# Mutating a nanobody against a DUF2288 family protein

The starting design was a nanobody of 118 residues, set against a DUF2288 family protein from Oligoflexus, or possibly one domain of it. Every structure and outcome here came from computer prediction rather than measurement, and real binding may differ.

Target: MSQNPELELRPKLAAEVDIAPWSALVRHFAFGRVYVVRPPWDILDAALALHRDDKAAVQEAMTQKRLEQPHDEEVQAWVTTNANFDVLVISPFVLIQVQNDRQT

Starting nanobody: QVQLQESGGGLVQPGGSLRLSCIASGRTFNVRTMGWFRQVPGKERTFVSGIFLSSDTTYYVNSVKGRFTISRDRAKNTVYLQMNSLKPEDTAVYYCAAREPGKGFRYWGQGTQVTVSS

Computed backbone of the complex, before any changes:
């Protein structure tokens, strides 16, 4: 059974996605390592771009605000609610996505 | 450009309490969060607690919740860390830190030693 390793990367990363409350993420936020993934990107789009070191795709996503560090106002809300997130670590980045932004 | 000065470290028995203070000076107008980190020799510096200066919203690493309280005195540009129910594993150098919006903590004090001896 032969498969292209690049075609298997996305399912492999998908298996590593976890769910965590903000209280488990705050230490990474303190170091500036948390990045929010926003529609139309999902967390795997960001993970693939970072894993591949695709600087152009990452820069475009940041310009379009599909990948950015969280704003202080939303973080204050997340502290209050202890919101839950999809989380995927592509070291040193901690990628998060609000679960309401997921496809159903 | 931002200067941070810690005080209040020392030696305390398990179960005891200490209060750390940190005075911020210099060009502080862009500082939106202050907080505390700690470092055990041979390990990376780790986050302890932070406070958003606009709203006084506080946040903590899970290992110190319920035991440590961060607070501040706006008039004195001072942040405090009240440490109660201290344990030997709280022994570390404690650093005051400051954060600008959209970045991690990047301004640091000199550190103050806290030793919890059993």
């Amino acid at each position: 059974m032969s498969q292209n390793p690049e075609l298997e990367l996305r399912p492999k990363l998908a298996a590593e996605v976890d769910i965590a409350p903000w209280s488990a993420l705050v230490r990474h936020f303190a170091f500036g390592r948390v990045y929010v993934v926003r529609p139309p990107w999902d967390i795997l789009d960001a993970a693939l771009a970072l894993h591949r070191d695709d600087k152009a795709a990452v820069q475009e996503a940041m310009t379009q605000k599909r990948l950015e560090q969280p704003h202080d106002e939303e973080v204050q809300a997340w502290v209050t609610t202890n919101a839950n997130f999809d989380v995927l670590v592509i070291s040193p980045f901690v990628l998060i996505q609000v679960q309401n932004d997921r496809q159903t | 450009q931002v200067q941070l000065q810690e005080s209040g470290g020392g030696l305390v028995q398990p179960g005891g309490s200490l209060r750390l203070s940190c005075i911020a000076s210099g060009r502080t107008f862009n500082v939106r969060t202050m907080g505390w980190f700690r470092q055990v020799p041979g390990k990376e510096r780790t986050f302890v607690s932070g406070i958003f200066l606009s709203s006084d919203t506080t946040y903590y690493v899970n290992s110190v919740k319920g035991r440590f309280t961060i607070s501040r005195d706006r008039a004195k540009n001072t942040v405090y860390l009240q440490m109660n129910s201290l344990k030997p594993e709280d022994t570390a150098v404690y650093y005051c830190a400051a954060r600008e919006p959209g970045k991690g903590f990047r301004y640091w004090g000199q550190g103050t030693q806290v030793t919890v001896s059993s």

Residues are numbered sequentially along each chain, not by an antibody scheme. The nanobody sat across two helical stretches of the target. Its framework residue Phe37 met target Phe31, and framework Phe47 covered target Val26, Arg27 and Ala30. In the binder's CDR2 loop, Phe52, Thr57 and Tyr59 lay over a largely nonpolar patch around target Phe29, Val75 and Val79, while Ser55 hydrogen-bonded to target Gln76. From CDR3, Arg99 leaned on target Phe29 and formed a salt bridge with target Asp72, and Phe105 rested on target Ala30, with a hydrogen bond between their backbones.

1. The first mutant combined T58A and G104A. Binder Thr58 had grazed target Val79, and Gly104 had skimmed the target from Phe29 to Gly32. Predicted binding improved, and this became the best design so far. Both alanines made only light contact, and binder Phe105 lost its backbone hydrogen bond, so the contacts did not explain the gain. Replacing glycine may have steadied CDR3, but neither mutation was tested alone.

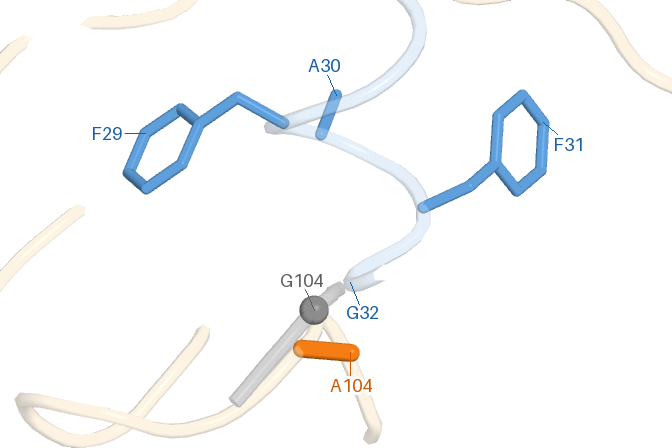
G104A beside target Phe29, Ala30, Phe31 and Gly32, with the old side chain gray, the new one orange and target residues blue. The close-ups each come from a single predicted structure, whose polar contacts are dashed; a bond that most other predictions lack is treated as absent in the text.

2. F52W and Y59V changed two CDR2 aromatics. Binder Phe52 had lain against target Phe29, Asp72, Val75 and Gln76, and Tyr59 against target Val26, Phe29 and Val79. The modelled interface deteriorated. Trp52 traded Asp72 for Val79, and Val59 no longer reached Phe29. Binder Arg99 and Ala104 gained packing against target Phe29 and Phe31 respectively, which evidently did not make up for the loss of the tyrosine ring, the bulkier tryptophan, or both.

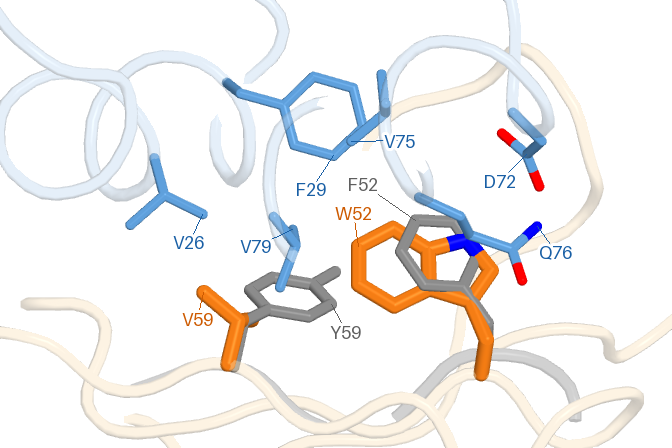
F52W and Y59V among target Val26, Phe29, Asp72, Val75, Gln76 and Val79.

3. Next came A58V, Y59W, R99E and A104V. Binder Ala58 and Ala104 had made glancing contacts, Tyr59 had covered the nonpolar patch, and Arg99 had paired with target Asp72. Predicted binding was greatly reduced, and the nanobody could not be placed reliably. Crowding by three larger side chains and repulsion between the glutamate and Asp72 were both possible causes.

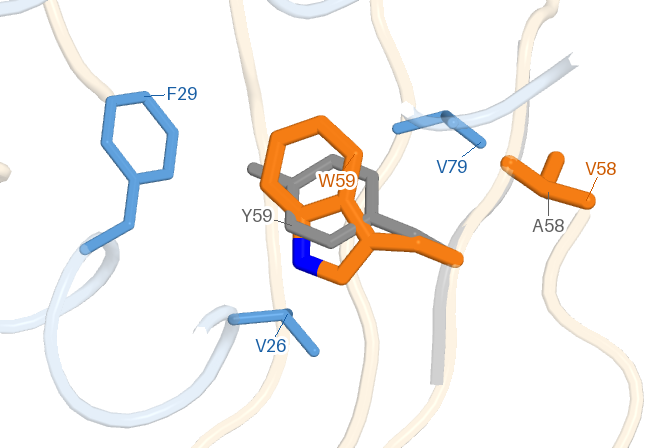
Y59W and A58V with target Val26, Phe29 and Val79.

4. This mutant carried F29S, N30S, S55G and P101S. The binder's own Phe29 and Asn30, in CDR1, had no lasting target contact, while Ser55 had bonded to target Gln76 and Pro101 had brushed target Asp72. Predicted binding was essentially unchanged. Gly55 lost the bond to Gln76, but binder Ser54 and Thr57 each formed one, and Ser101 bonded to Asp72. Neighbouring hydroxyls seemed able to stand in for Ser55.

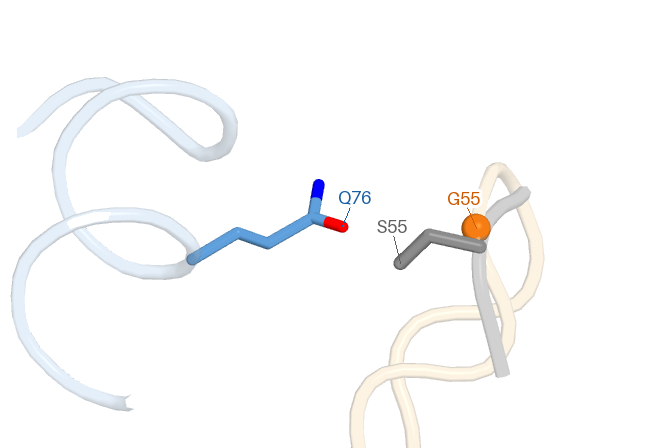
S55G next to target Gln76.

5. P101S was then made alone, replacing the proline at the fringe of target Asp72. The modelled interface held steady. Ser101 again hydrogen-bonded to Asp72, but that bond may only have offset the loss of water contacts or of proline's stiffness.

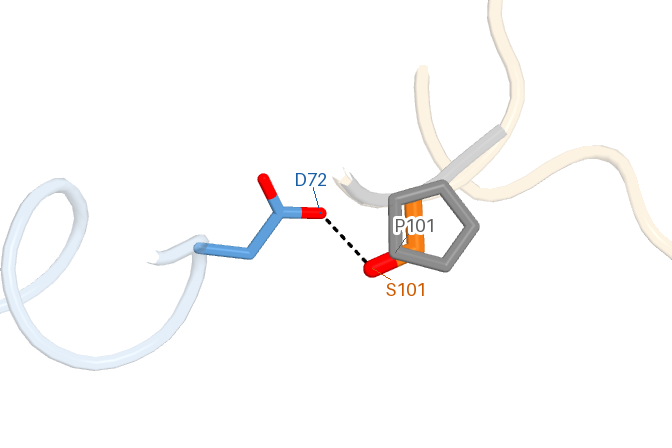
P101S next to target Asp72.

6. S55L, Y59W, P101D and F105L came together. Binder Ser55 had bonded to target Gln76, Tyr59 had covered the nonpolar patch, Pro101 had bordered target Asp72, and Phe105 had rested on target Ala30. Predicted binding fell sharply, leaving no trustworthy arrangement of the two proteins. Y59W was a suspect, being shared with mutant 3, though both times it had three other mutations alongside it.

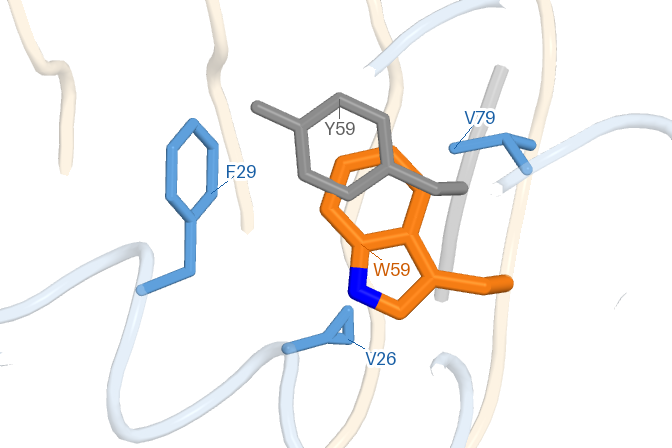
Y59W with target Val26, Phe29 and Val79.

7. Y59R alone exchanged the ring lying on target Val26, Phe29 and Val79 for a flexible, charged side chain. The modelled interface deteriorated severely. The nanobody took up a different position, with Arg59 against target Ala14 and Ala15. Burying a charge on the nonpolar patch was probably too costly, and the tyrosine appeared to help hold the original orientation.

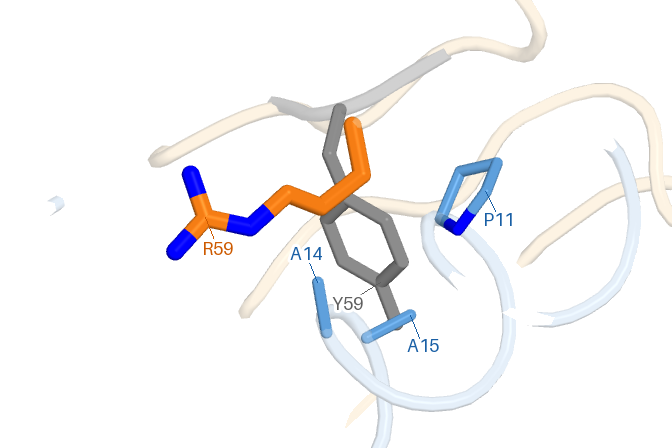
Y59R near target Pro11, Ala14 and Ala15, with the earlier binder superimposed on the mutant's pose.

8. The next mutations were T33N, S54Q, A58S and Y59N. Binder Thr33, Ser54 and Ala58 had lightly touched target Asp72, Gln76 and Val79 respectively, and Tyr59 had spanned target Val26, Phe29 and Val79. Predicted binding was much reduced. Asn33 and Gln54 made no stable contact, Ser58 still grazed Val79, and Ala104 settled against target Phe31. Asn59 kept both valines but missed Phe29, as Val59 had. A short polar side chain seemed a poor cover for this patch, although the other mutations may have contributed.

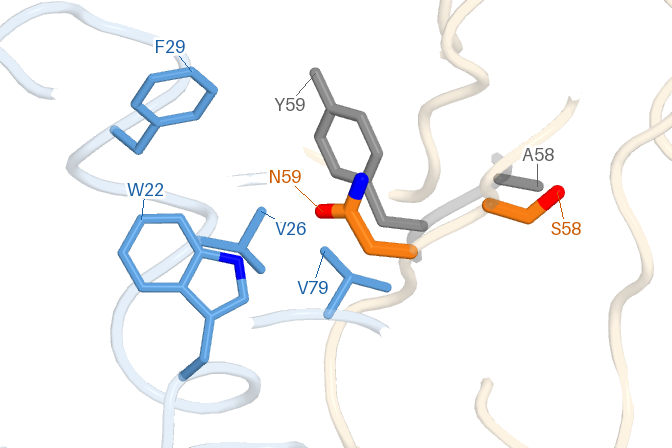
Y59N and A58S with target Trp22, Val26, Phe29 and Val79.

9. F52S, A58L, G102I and F105Y were tried as a group. Binder Phe52 had sat against the helix bearing target Val75, Ala58 had grazed target Val79, Gly102 had skimmed target Gln69 and Asp72, and Phe105 had lain on target Ala30. A large drop in predicted binding followed, with no dependable placement of the nanobody. Removing the ring at 52 might have left a gap, and isoleucine might have strained CDR3, but the causes could not be separated.

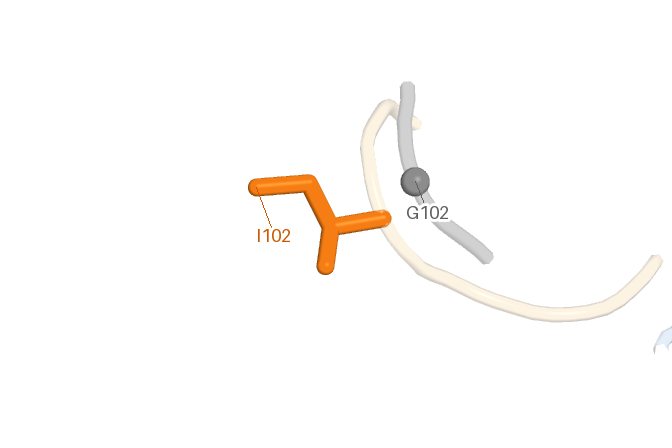
G102I with the mutant superimposed on the earlier design's pose, where no target residue is near enough to be drawn.

10. P101D and A104S altered two lightly engaged CDR3 residues, Pro101 near target Asp72 and Ala104 near target Ala30, Phe31 and Gly32. Predicted binding stayed about the same. Ser104 still brushed Phe31 and Gly32, and Asp101 put its negative charge close to that of Asp72. Water may have screened the repulsion, and P101D now looked unlikely to explain mutant 6 by itself.

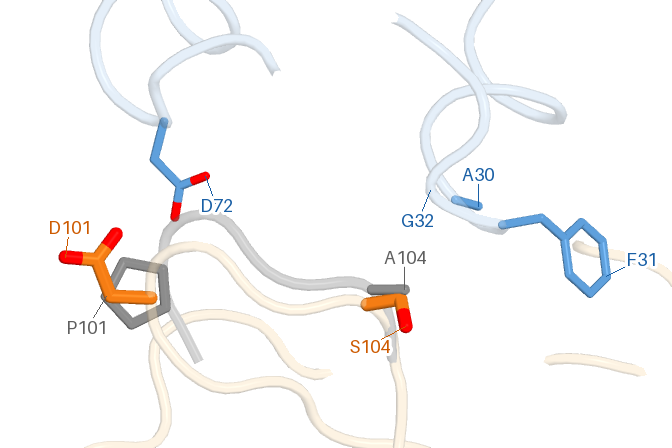
A104S and P101D with target Ala30, Phe31, Gly32 and Asp72.

11. T57I was paired with P101S. Binder Thr57 had rested on target Val79, and Pro101 had bordered target Asp72. There was no clear change in the modelled interface. Ile57 reached target Gln76 as well as Val79, and Ser101 made its usual bond to Asp72. Since P101S alone had been neutral, isoleucine appeared to fit without adding much.

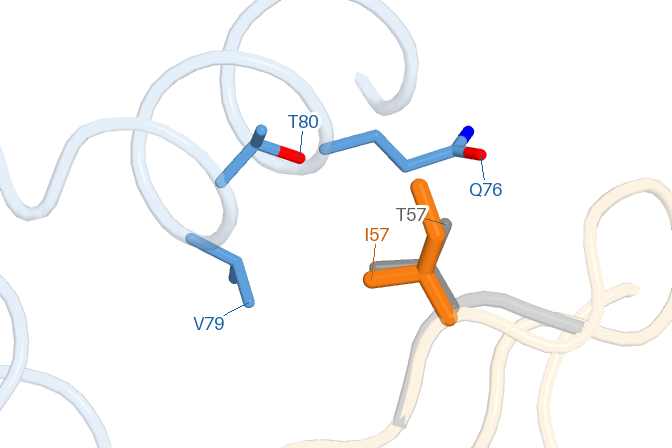
T57I with target Gln76, Val79 and Thr80.

12. R99A removed the binder arginine that formed the salt bridge with target Asp72. Predicted binding was about unchanged, although Ala99 had no persistent contact with the target. The bridge apparently contributed little, perhaps because both charges were as well satisfied by water.

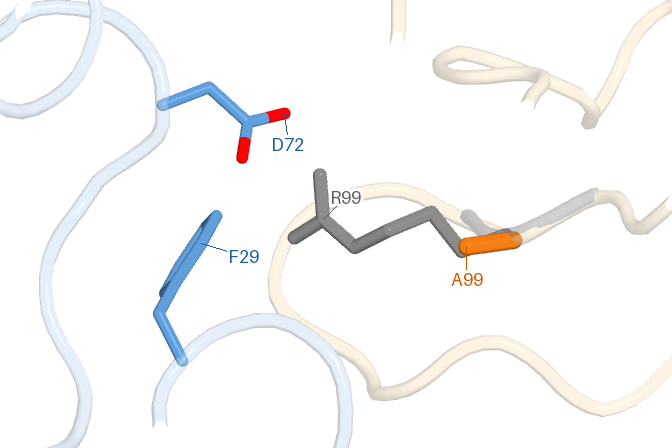
R99A with target Phe29 and Asp72.

13. R32V replaced a CDR1 arginine that had only just reached target Asp72. The modelled interface neither improved nor deteriorated. Val32 made a similarly faint contact, suggesting that the positive charge had been doing little.

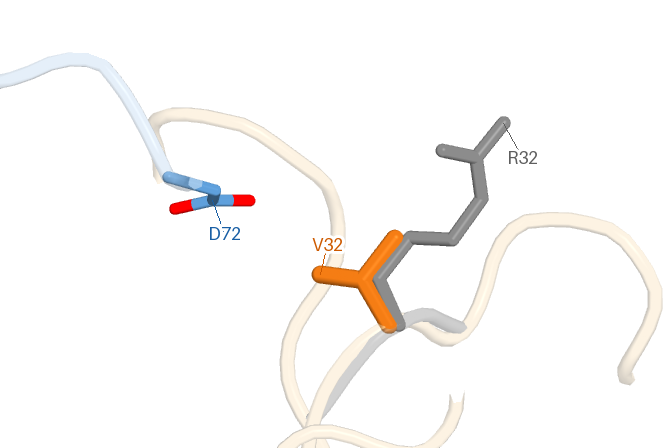
R32V next to target Asp72.

14. R32E reversed the charge of the same binder residue at the edge of target Asp72. Again, predicted binding hardly moved. Glu32 lay against Asp72 despite their like charges. The added contact may have balanced the repulsion, or charge may simply have mattered little here.

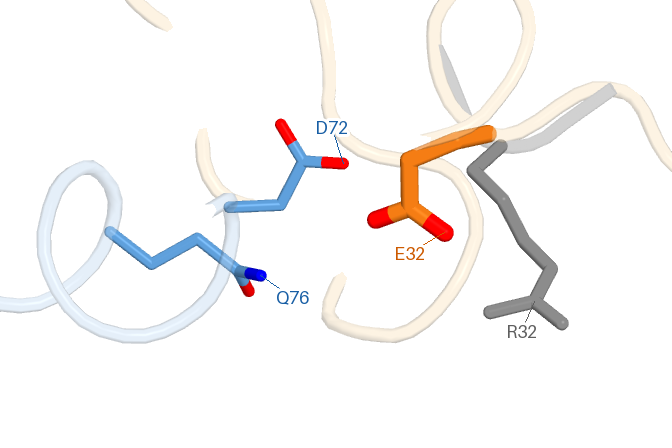
R32E with target Asp72 and Gln76.

15. R32S put a small hydroxyl side chain in place of that arginine, with its faint contact to target Asp72. Predicted binding improved, making this the best design so far. Ser32 hydrogen-bonded to Asp72, which arginine, valine and glutamate had not done. Because losing the arginine had not helped in the previous two mutants, this short, well-placed hydrogen-bond donor was the likely reason.

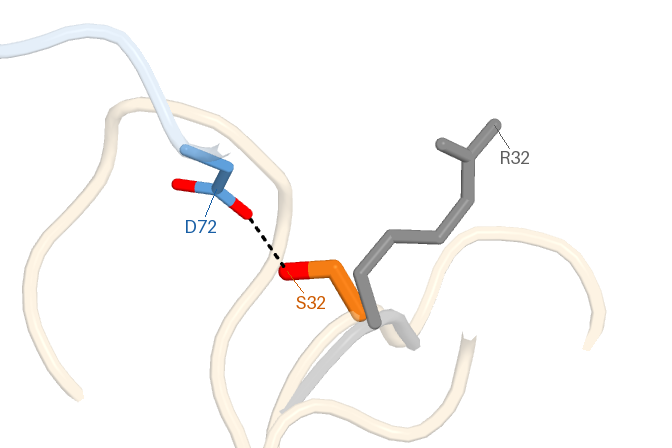
R32S next to target Asp72.

16. F52N was made on the design carrying Ser32, in which binder Phe52 lay against target Asp72, Val75 and Gln76. The modelled interface deteriorated badly. The nanobody shifted to another position, where Asn52 merely brushed target Val17. A small polar amide presumably could not replace the ring's broad contact with the helix, marking Phe52 as an anchor.

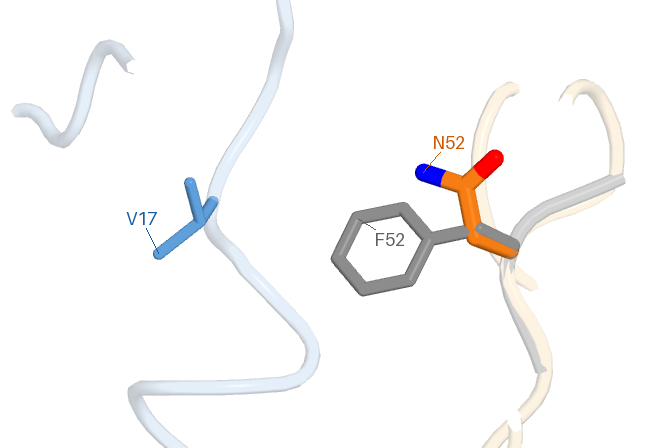
F52N near target Val17, with the earlier binder superimposed on the mutant's pose.

17. D56G, T57I, G102N and R106A were also added to the Ser32 design. Binder Asp56 and Arg106 had no lasting target contact, Thr57 had rested on target Val79, and the backbone of Gly102 had bonded to target Asp72. Predicted binding improved, and all four mutations were kept. Asn102 retained the backbone bond and added a hydrogen bond to the backbone of Asp72, while Ile57 extended to target Gln76. Gly56 and Ala106 stayed out of contact. The asparagine was a plausible contributor, given that T57I had seemed neutral earlier, but no mutant isolated it.

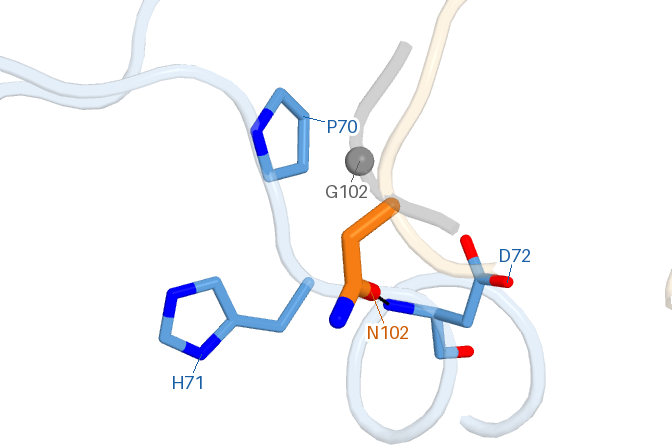
G102N with target Pro70, His71 and Asp72.

The best design overall was mutant 17, carrying R32S, D56G, T57I, T58A, G102N, G104A and R106A. Its predicted binding was greatly improved over the start, and its interface was modelled with confidence.

Final nanobody: QVQLQESGGGLVQPGGSLRLSCIASGRTFNVSTMGWFRQVPGKERTFVSGIFLSSGIAYYVNSVKGRFTISRDRAKNTVYLQMNSLKPEDTAVYYCAAREPNKAFAYWGQGTQVTVSS

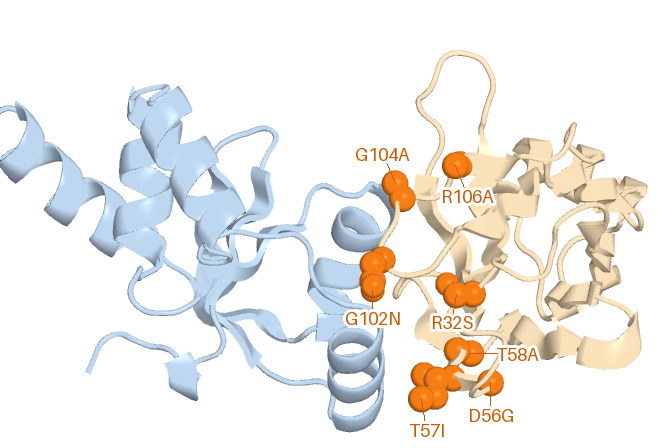
The whole final complex, with the target pale blue, the binder pale orange and side chains that differ from the start as orange spheres.

For this target, the predictions favored aromatic cover for the two helices: binder Tyr59 over target Val26, Phe29 and Val79, and binder Phe52 against target Asp72, Val75 and Gln76. Every mutant that altered either had reduced predicted binding, including those with tryptophan, though only Y59R and F52N were tested alone. Binder Phe37, Phe47 and Phe105 covered the region around target Ala30, but the first two were never mutated and the third changed only in groups.

Around target Asp72, the predictions favored small, neutral hydrogen-bonding side chains, most clearly serine at binder position 32 and possibly asparagine at 102. Placement seemed to count for more than charge, since neither a hydrogen bond from binder position 101 nor the salt bridge from Arg99 made a clear difference. Threonine or isoleucine suited binder position 57, and the alanines at 58 and 104 were favored as a pair. The main things to avoid were a charge at binder position 59, a small polar residue at 52, and, more tentatively, any other change to those two rings.